The starting design is a 125-residue nanobody that sits against the strands and an adjoining stretch of an HMA domain-containing protein from Candidatus Marsarchaeota. All structures and binding outcomes here are computed predictions, not measurements.

Target sequence: MSPYYVGDLEMSVNKKVAIIKVRGMHCEGCAKSIENALRLLDGVSSASVEFNKRRAIVEYNPEITDVDKLRQAITDAGYDA

Starting nanobody: EVQLVESGGGLVQAGGSLRLFCAASGFTDEIVLGAWLRQAPGKRREWVAYINILGTTDYADSVRDRFTISRDNAKNTVSLQMNSLKPEDTAIYFCAAADPSISGPYNLERYYQHWGQGTQVTVSS

A model of the two together, with the target as the first chain:
Amino acid sequence: MSPYYVGDLEMSVNKKVAIIKVRGMHCEGCAKSIENALRLLDGVSSASVEFNKRRAIVEYNPEITDVDKLRQAITDAGYDA
Amino acid sequence: EVQLVESGGGLVQAGGSLRLFCAASGFTDEIVLGAWLRQAPGKRREWVAYINILGTTDYADSVRDRFTISRDNAKNTVSLQMNSLKPEDTAIYFCAAADPSISGPYNLERYYQHWGQGTQVTVSS
């Protein structure tokens, strides 16, 4: 439990969506691998990687993570973001 | 440029239902979020509902349980099903969308960069 009270409104607005261009995907399996890596990050509630559009769509809590960390997870998985 | 066009507004009796539609055109791959806001006579525009490309939804407390936002990505449309309408729901309803990677709370008007012209909903008692 946080030492600070967080109201219901703050919880409802703590979800943001990032769209991240991803390079180096050569197959559908690549897309699934990136999805799995993103879903394992703290602060990520949902992730979808669209192979045909070369992008990751990530719903995250900006108090826990940020776009730079999302990009790093993609880079750590072996892809350019 | 993204263009948004609302439709489905009209006059309805209290307790009735109405479905609003928002059609997006232009570079629709840039529409990551959809929302409805409304402006009653003499009042500031207020957020009503939100939906993102992943399907996550949220609602203002005043409409939660009565309104349902949905999207059809194949048709580039967002809709708002409004049930159990009250005279207090009378307003001009605006469809809105945000560009990718825009930061900020989605329940604030400034979060959205693309707007329709609005459609009137009038609920008579």
């Amino acid at each position: 439990m946080s030492p600070y009270y967080v109201g219901d409104l703050e919880m409802s607005v703590n979800k943001k969506v990032a769209i991240i261009k991803v390079r180096g995907m050569h197959c559908e399996g690549c897309a699934k691998s990136i999805e799995n890596a993103l879903r394992l990050l703290d602060g990520v509630s949902s992730a979808s990687v669209e192979f045909n559009k070369r992008r990751a769509i990530v719903e995250y809590n900006p108090e826990i993570t940020d776009v730079d960390k999302l990009r790093q997870a993609i880079t750590d998985a072996g892809y350019d973001a | 440029e993204v263009q948004l066009v609302e439709s489905g507004g009209g006059l309805v009796q209290a307790g009735g239902s109405l479905r609003l539609f928002c059609a997006a055109s232009g570079f629709t791959d840039e529409i990551v979020l959809g929302a409805w806001l409304r402006q009653a006579p003499g009042k500031r525009r207020e957020w009503v509902a939100y939906i993102n490309i992943l399907g996550t939804t949220d609602y203002a407390d005043s409409v939660r349980d009565r309104f349902t936002i949905s999207r059809d990505n194949a048709k580039n449309t967002v809709s708002l099903q409004m049930n159990s309408l009250k005279p207090e729901d009378t307003a001009i309803y605006f469809c809105a969308a945000a560009d990718p990677s825009i930061s900020g709370p989605y329940n604030l008007e400034r979060y959205y960069q693309h707007w329709g012209q609005g459609t009137q909903v009038t609920v008579s008692s």

Numbering is sequential along each chain, without an antibody scheme. In the nanobody's CDR1, Asp29 pairs with target Lys53 and Val32 rests on target Ile19. CDR2 covers target Val17, Ser46, Ile57 and Glu59, while CDR3 reaches target Ser12, Val13 and Ile19. Each variant is compared with the parent sequence, the best design so far. Residues belong to the nanobody unless marked as the target's.

## Position 54

Leu54 lies against target Ser46, Ile57 and Glu59. With methionine in its place, is predicted binding tighter or looser?

Looser, and no reliable pose emerges. Branched leucine probably fits this patch better than flexible methionine.

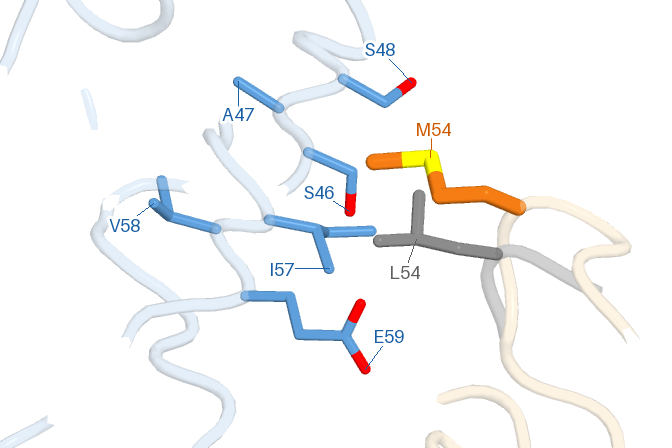
Methionine in place of Leu54 near target Ser46, Ile57 and Glu59, with the old side chain gray, the new orange and target residues blue. Only one of the repeated predictions is pictured each time, with dashes for its possible hydrogen bonds; the discussion ignores those that don't recur across predictions.

## Positions 33, 105 and 111

Leu33 grazes target Val17, Pro105 grazes target Val13, and Tyr111 has no steady partner. Do glutamate, phenylalanine and phenylalanine in their respective places tighten or loosen the modelled complex?

They tighten it, and this becomes the parent sequence. In a shifted pose, Glu33 rests on target Val17, Phe105 covers target Val13 and Asn14, and Phe111 brushes target Lys15. Added packing may help, but this variant singles out no mutation.

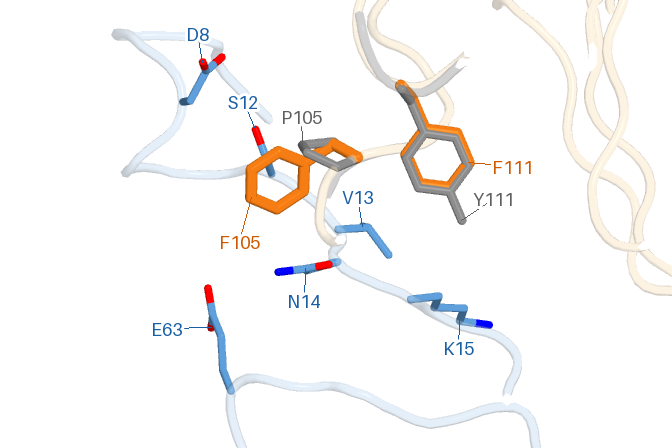
Phenylalanines in place of Pro105 and Tyr111, superimposed near target Val13, Asn14 and Lys15.

## Positions 30, 54 and 108

Glu30 forms salt bridges with target Lys53 and Arg55, Leu54 covers the patch around target Ile57, and Leu108 skims target Asp8. What do aspartate, threonine and tyrosine in their places do to predicted affinity?

They lower it sharply, leaving no dependable pose. The shorter side chains at 30 and 54 may not reach their partners.

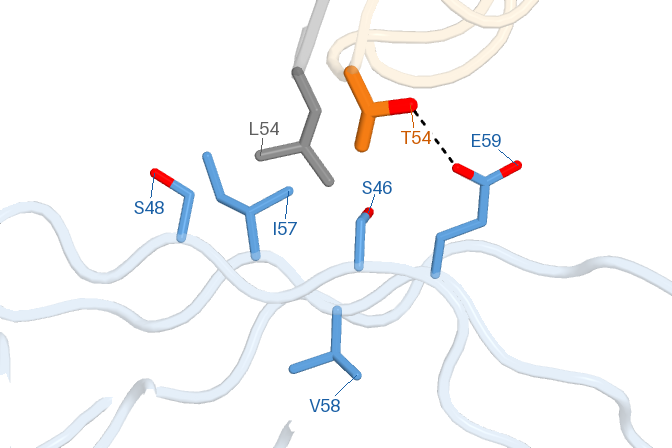
Threonine in place of Leu54 near target Ser46, Ile57 and Glu59.

## Position 32

Val32 nestles against target Val17 and Ile19. Does tryptophan in its place strengthen predicted binding?

No, it becomes far weaker, and the nanobody's placement is uncertain. This hydrophobic spot probably lacks room for so large a ring.

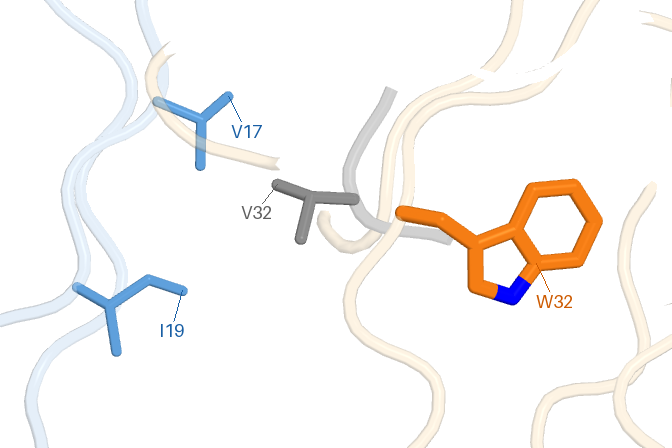
Tryptophan in place of Val32 near target Val17 and Ile19.

## Positions 56, 104 and 107

Thr56 hydrogen-bonds to target Glu59, Gly104 brushes target Asn14 and Lys15, and Asn107 has no lasting contact. With tyrosine, asparagine and tryptophan in their places, should we expect tighter or looser binding?

Much looser, with no convincing pose. All three mutations add bulk, so crowding or loss of the threonine's hydrogen bond could be responsible.

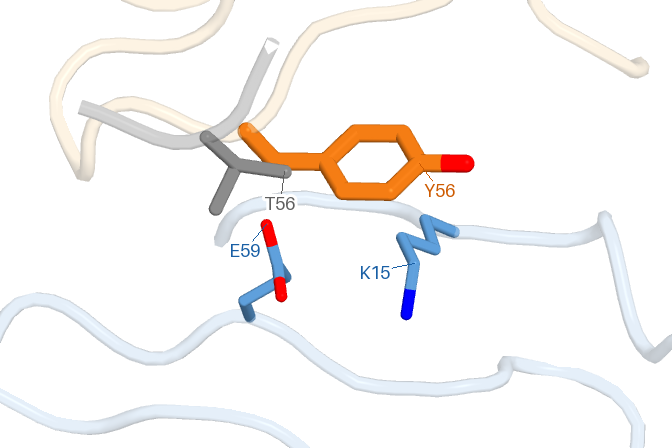
Tyrosine in place of Thr56 near target Lys15 and Glu59.

## Positions 33, 103 and 105

Glu33 rests on target Val17, Ser103 skims target Lys16, and Phe105 covers target Val13 and Asn14. Do arginine, threonine and proline in their places tighten or loosen the computed complex?

They loosen it greatly, and the pose is unresolved. Arginine might be repelled by target Lys16, though its effect is not isolated.

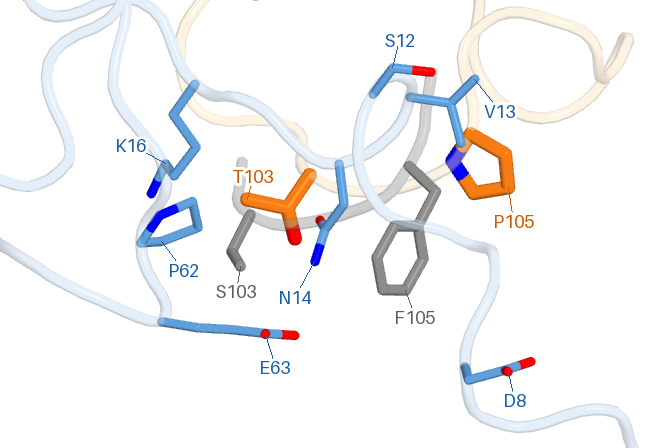
Proline in place of Phe105 and threonine in place of Ser103 near target Val13, Asn14 and Lys16.

## Position 30

Glu30 pairs with target Lys53 and Arg55. What does leucine in its place do to predicted affinity?

It lowers it. Uncharged Leu30 finds no steady partner. Asp29 picks up a salt bridge to target Arg55, apparently too little to compensate.

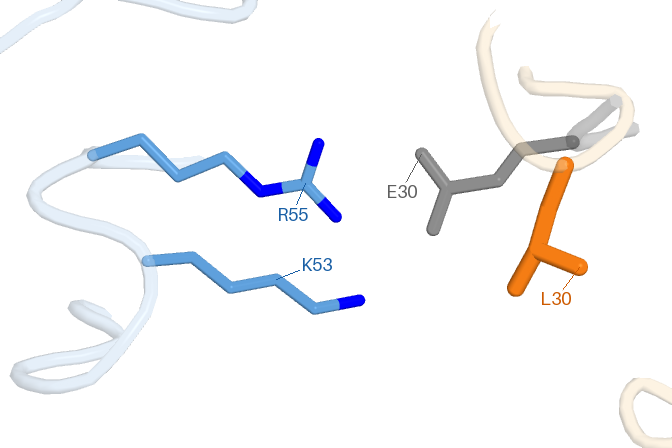
Leucine in place of Glu30 near target Lys53 and Arg55.

## Positions 30, 102 and 103

Glu30 bridges target Lys53 and Arg55, while Ile102 and Ser103 graze target Lys16. Do tryptophan, glutamate and aspartate in their places strengthen modelled binding?

No, it weakens. The pose shifts and Trp30 makes no lasting contact, although Asp29 pairs with target Arg55. The new acids still only graze target Lys16, so they probably cannot repay the lost bridges.

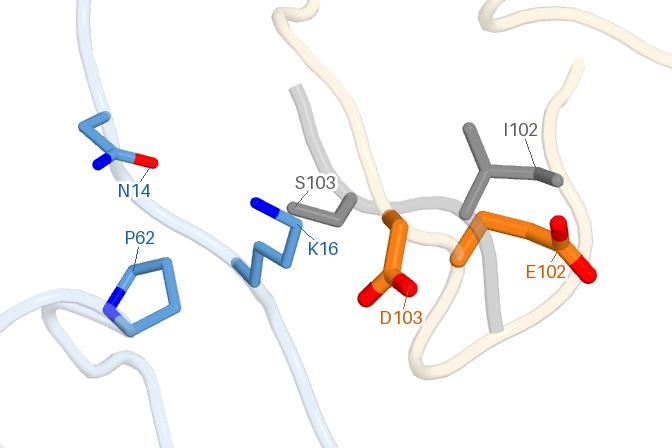
Glutamate in place of Ile102 and aspartate in place of Ser103 near target Lys16.

## Position 52

Asn52 touches target Val17 and hydrogen-bonds to target Glu59. With arginine in its place, is the predicted hold tighter or looser?

Far looser, without a trustworthy pose. Arginine can pair with glutamate, but is probably too long for this site.

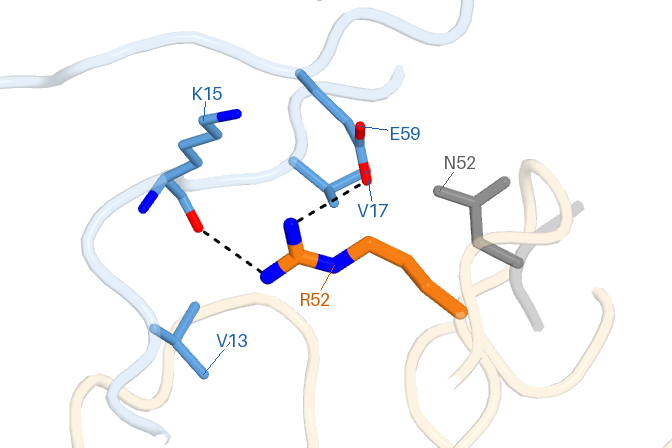
Arginine in place of Asn52 near target Val17 and Glu59.

## Positions 30, 54 and 110

Glu30 pairs with target Lys53 and Arg55, Leu54 lies over target Ile57, and Arg110 has no regular partner. Do aspartate, histidine and lysine in their places tighten or loosen the modelled complex?

They loosen it severely, and no clear arrangement remains. A shorter acid and a polar ring replacing leucine are both plausible causes.

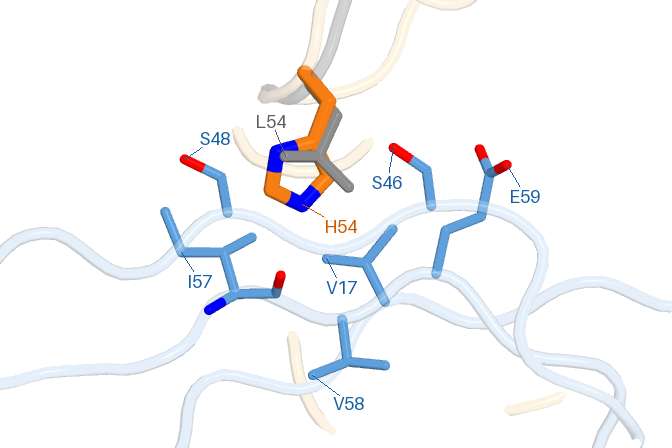
Histidine in place of Leu54, superimposed near target Ser46, Ile57 and Glu59.

## Positions 30, 102 and 107

Glu30 holds target Lys53 and Arg55, Ile102 brushes target Lys16, and Asn107 lacks a stable contact. What do methionine, glutamate and tyrosine in their places do to computed affinity?

They lower it. Glu102 gains a backbone hydrogen bond with target Lys16, Tyr107 meets target Val13, and Asp29 pairs with target Arg55. Met30 engages nothing steadily, however, and the lost bridges likely outweigh these gains.

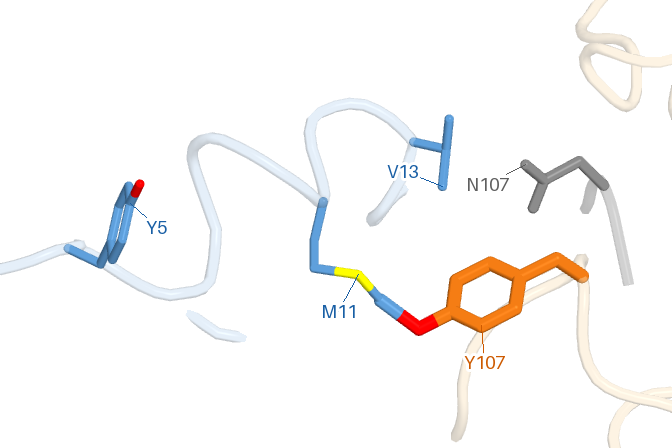
Tyrosine in place of Asn107 near target Tyr5, Met11 and Val13.

## Position 105

Phe105 covers target Val13 and Asn14. Does proline in its place strengthen predicted binding?

No, it stays about the same, and the parent sequence is kept. Pro105 only skims target Val13, while Ser103 settles against target Lys16, perhaps offsetting the loss.

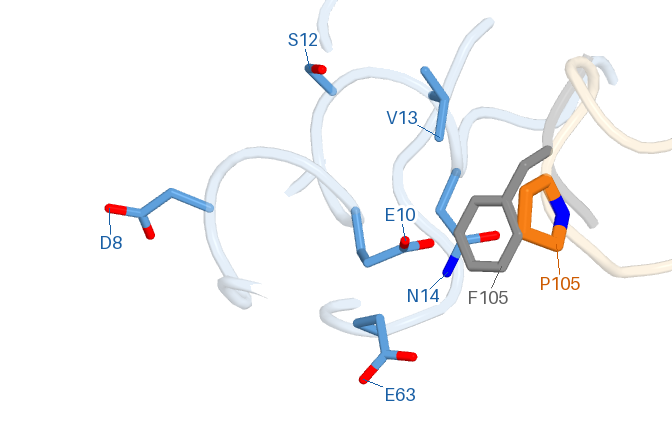
Proline in place of Phe105 near target Ser12, Val13 and Asn14.

## Position 102

Ile102 lightly touches target Lys16. What does glycine in its place do to predicted affinity?

It raises it greatly, giving a new parent sequence. Gly102 itself makes little contact, but Glu33 now lies against target Lys16 and hydrogen-bonds to the backbone of target Val17, and Asp99 gains a backbone hydrogen bond with target Lys16. Small, flexible glycine probably lets the surrounding residues settle closer.

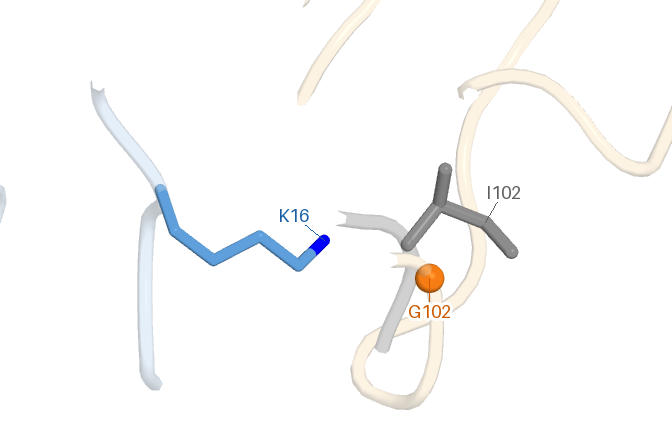
Glycine in place of Ile102 near target Lys16.

## Position 105 alongside Gly102

Phe105 still covers target Val13 and Asn14. Does proline in its place now tighten or loosen the modelled complex?

It tightens it, and the mutation is carried forward. Pro105 now rests fully against target Val13. Its rigid ring may suit the loop once Gly102 is present, a reminder that a mutation's value depends on its neighbours.

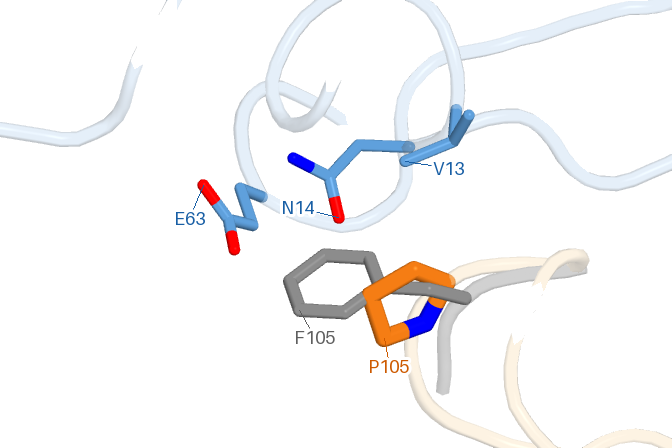
Proline in place of Phe105 near target Val13 and Asn14.

## Position 106

Tyr106 lies against target Val13 and Lys15, with a main-chain hydrogen bond to that valine. What does asparagine in its place do to expected affinity?

It lowers it. The pose shifts, Asn106 has no steady contact, and Pro105 loses its packing against target Val13. The aromatic ring probably anchors this part of the loop.

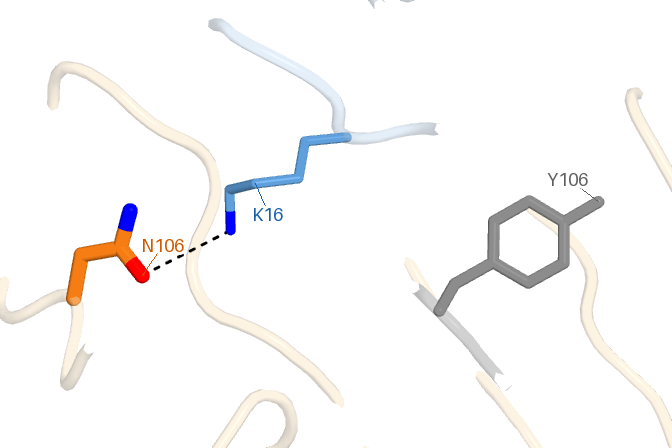
Asparagine in place of Tyr106, superimposed near target Lys16.

## Positions 30, 32 and 50

Glu30 pairs with target Lys53 and Arg55, Val32 meets target Val17 and Ile19, and Tyr50 grazes target Val17. Do histidine, threonine and threonine in their places strengthen predicted binding?

No, it gets much weaker, with no reliable pose. Removing the acid and putting a hydroxyl against hydrophobic residues may both contribute.

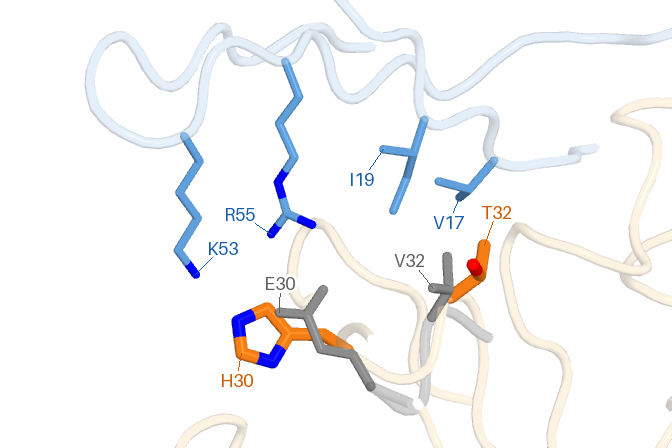
Threonine in place of Val32 and histidine in place of Glu30, superimposed near target Val17, Ile19, Lys53 and Arg55.

## Position 111

Phe111 leans on target Lys16. With tyrosine in its place, is computed binding tighter or looser?

Looser. In a shifted pose, Tyr111 touches target Val13 and Lys16 and hydrogen-bonds to the backbone of target Lys15, while Trp47 reaches target Ser2 and Pro100 target Ile19. Yet Pro105 and Tyr106 lose their hold on target Val13, suggesting that accommodating the hydroxyl displaces more valuable contacts.

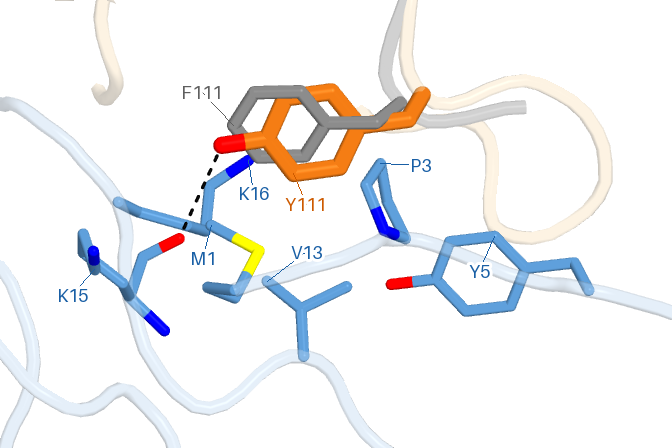
Tyrosine in place of Phe111, superimposed near target Val13, Lys15 and Lys16.

## Positions 56, 107 and 111

Thr56 hydrogen-bonds to target Glu59, Asn107 now rests on target Val13, and Phe111 meets target Lys16. Do leucine, arginine and tryptophan in their places tighten or loosen the modelled complex?

They loosen it greatly, leaving the pose uncertain. Leucine lacks threonine's hydroxyl and the larger residues may crowd CDR3, but these effects cannot be separated.

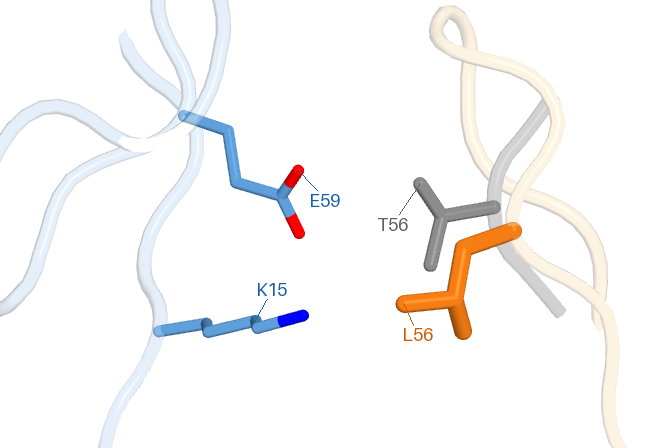
Leucine in place of Thr56 near target Lys15 and Glu59.

## What the target favors

The best design has glutamate in place of Leu33, glycine in place of Ile102 and phenylalanine in place of Tyr111, and is predicted to bind far better than the start.

Its sequence: EVQLVESGGGLVQAGGSLRLFCAASGFTDEIVEGAWLRQAPGKRREWVAYINILGTTDYADSVRDRFTISRDNAKNTVSLQMNSLKPEDTAIYFCAAADPSGSGPYNLERFYQHWGQGTQVTVSS

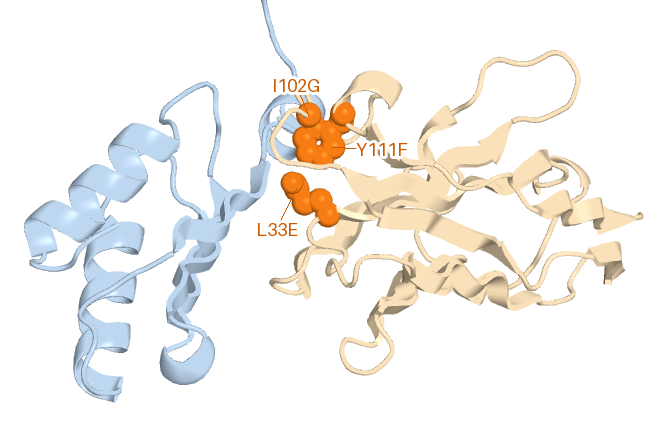
The final complex, with the target pale blue, the nanobody pale orange and side chains that differ from the start as orange spheres.

In CDR1, the predictions favor glutamate at 30 for target Lys53 and Arg55, and compact, hydrophobic valine at 32 for target Val17 and Ile19. Glu33 forms a salt bridge with target Lys16, though it is never tested alone. In CDR2, they favor small hydrogen-bonding residues, Asn52 and Thr56, around target Glu59, with branched Ile53 and Leu54 over target Ile57. In CDR3, they favor glycine at 102, Pro105 and aromatic Tyr106 against target Val13, and phenylalanine at 111 against target Lys16.

They disfavor removing the charge at 30, adding bulk at 32 or 52, replacing Leu54, and gaining new contacts at the expense of the loop's hold on target Val13.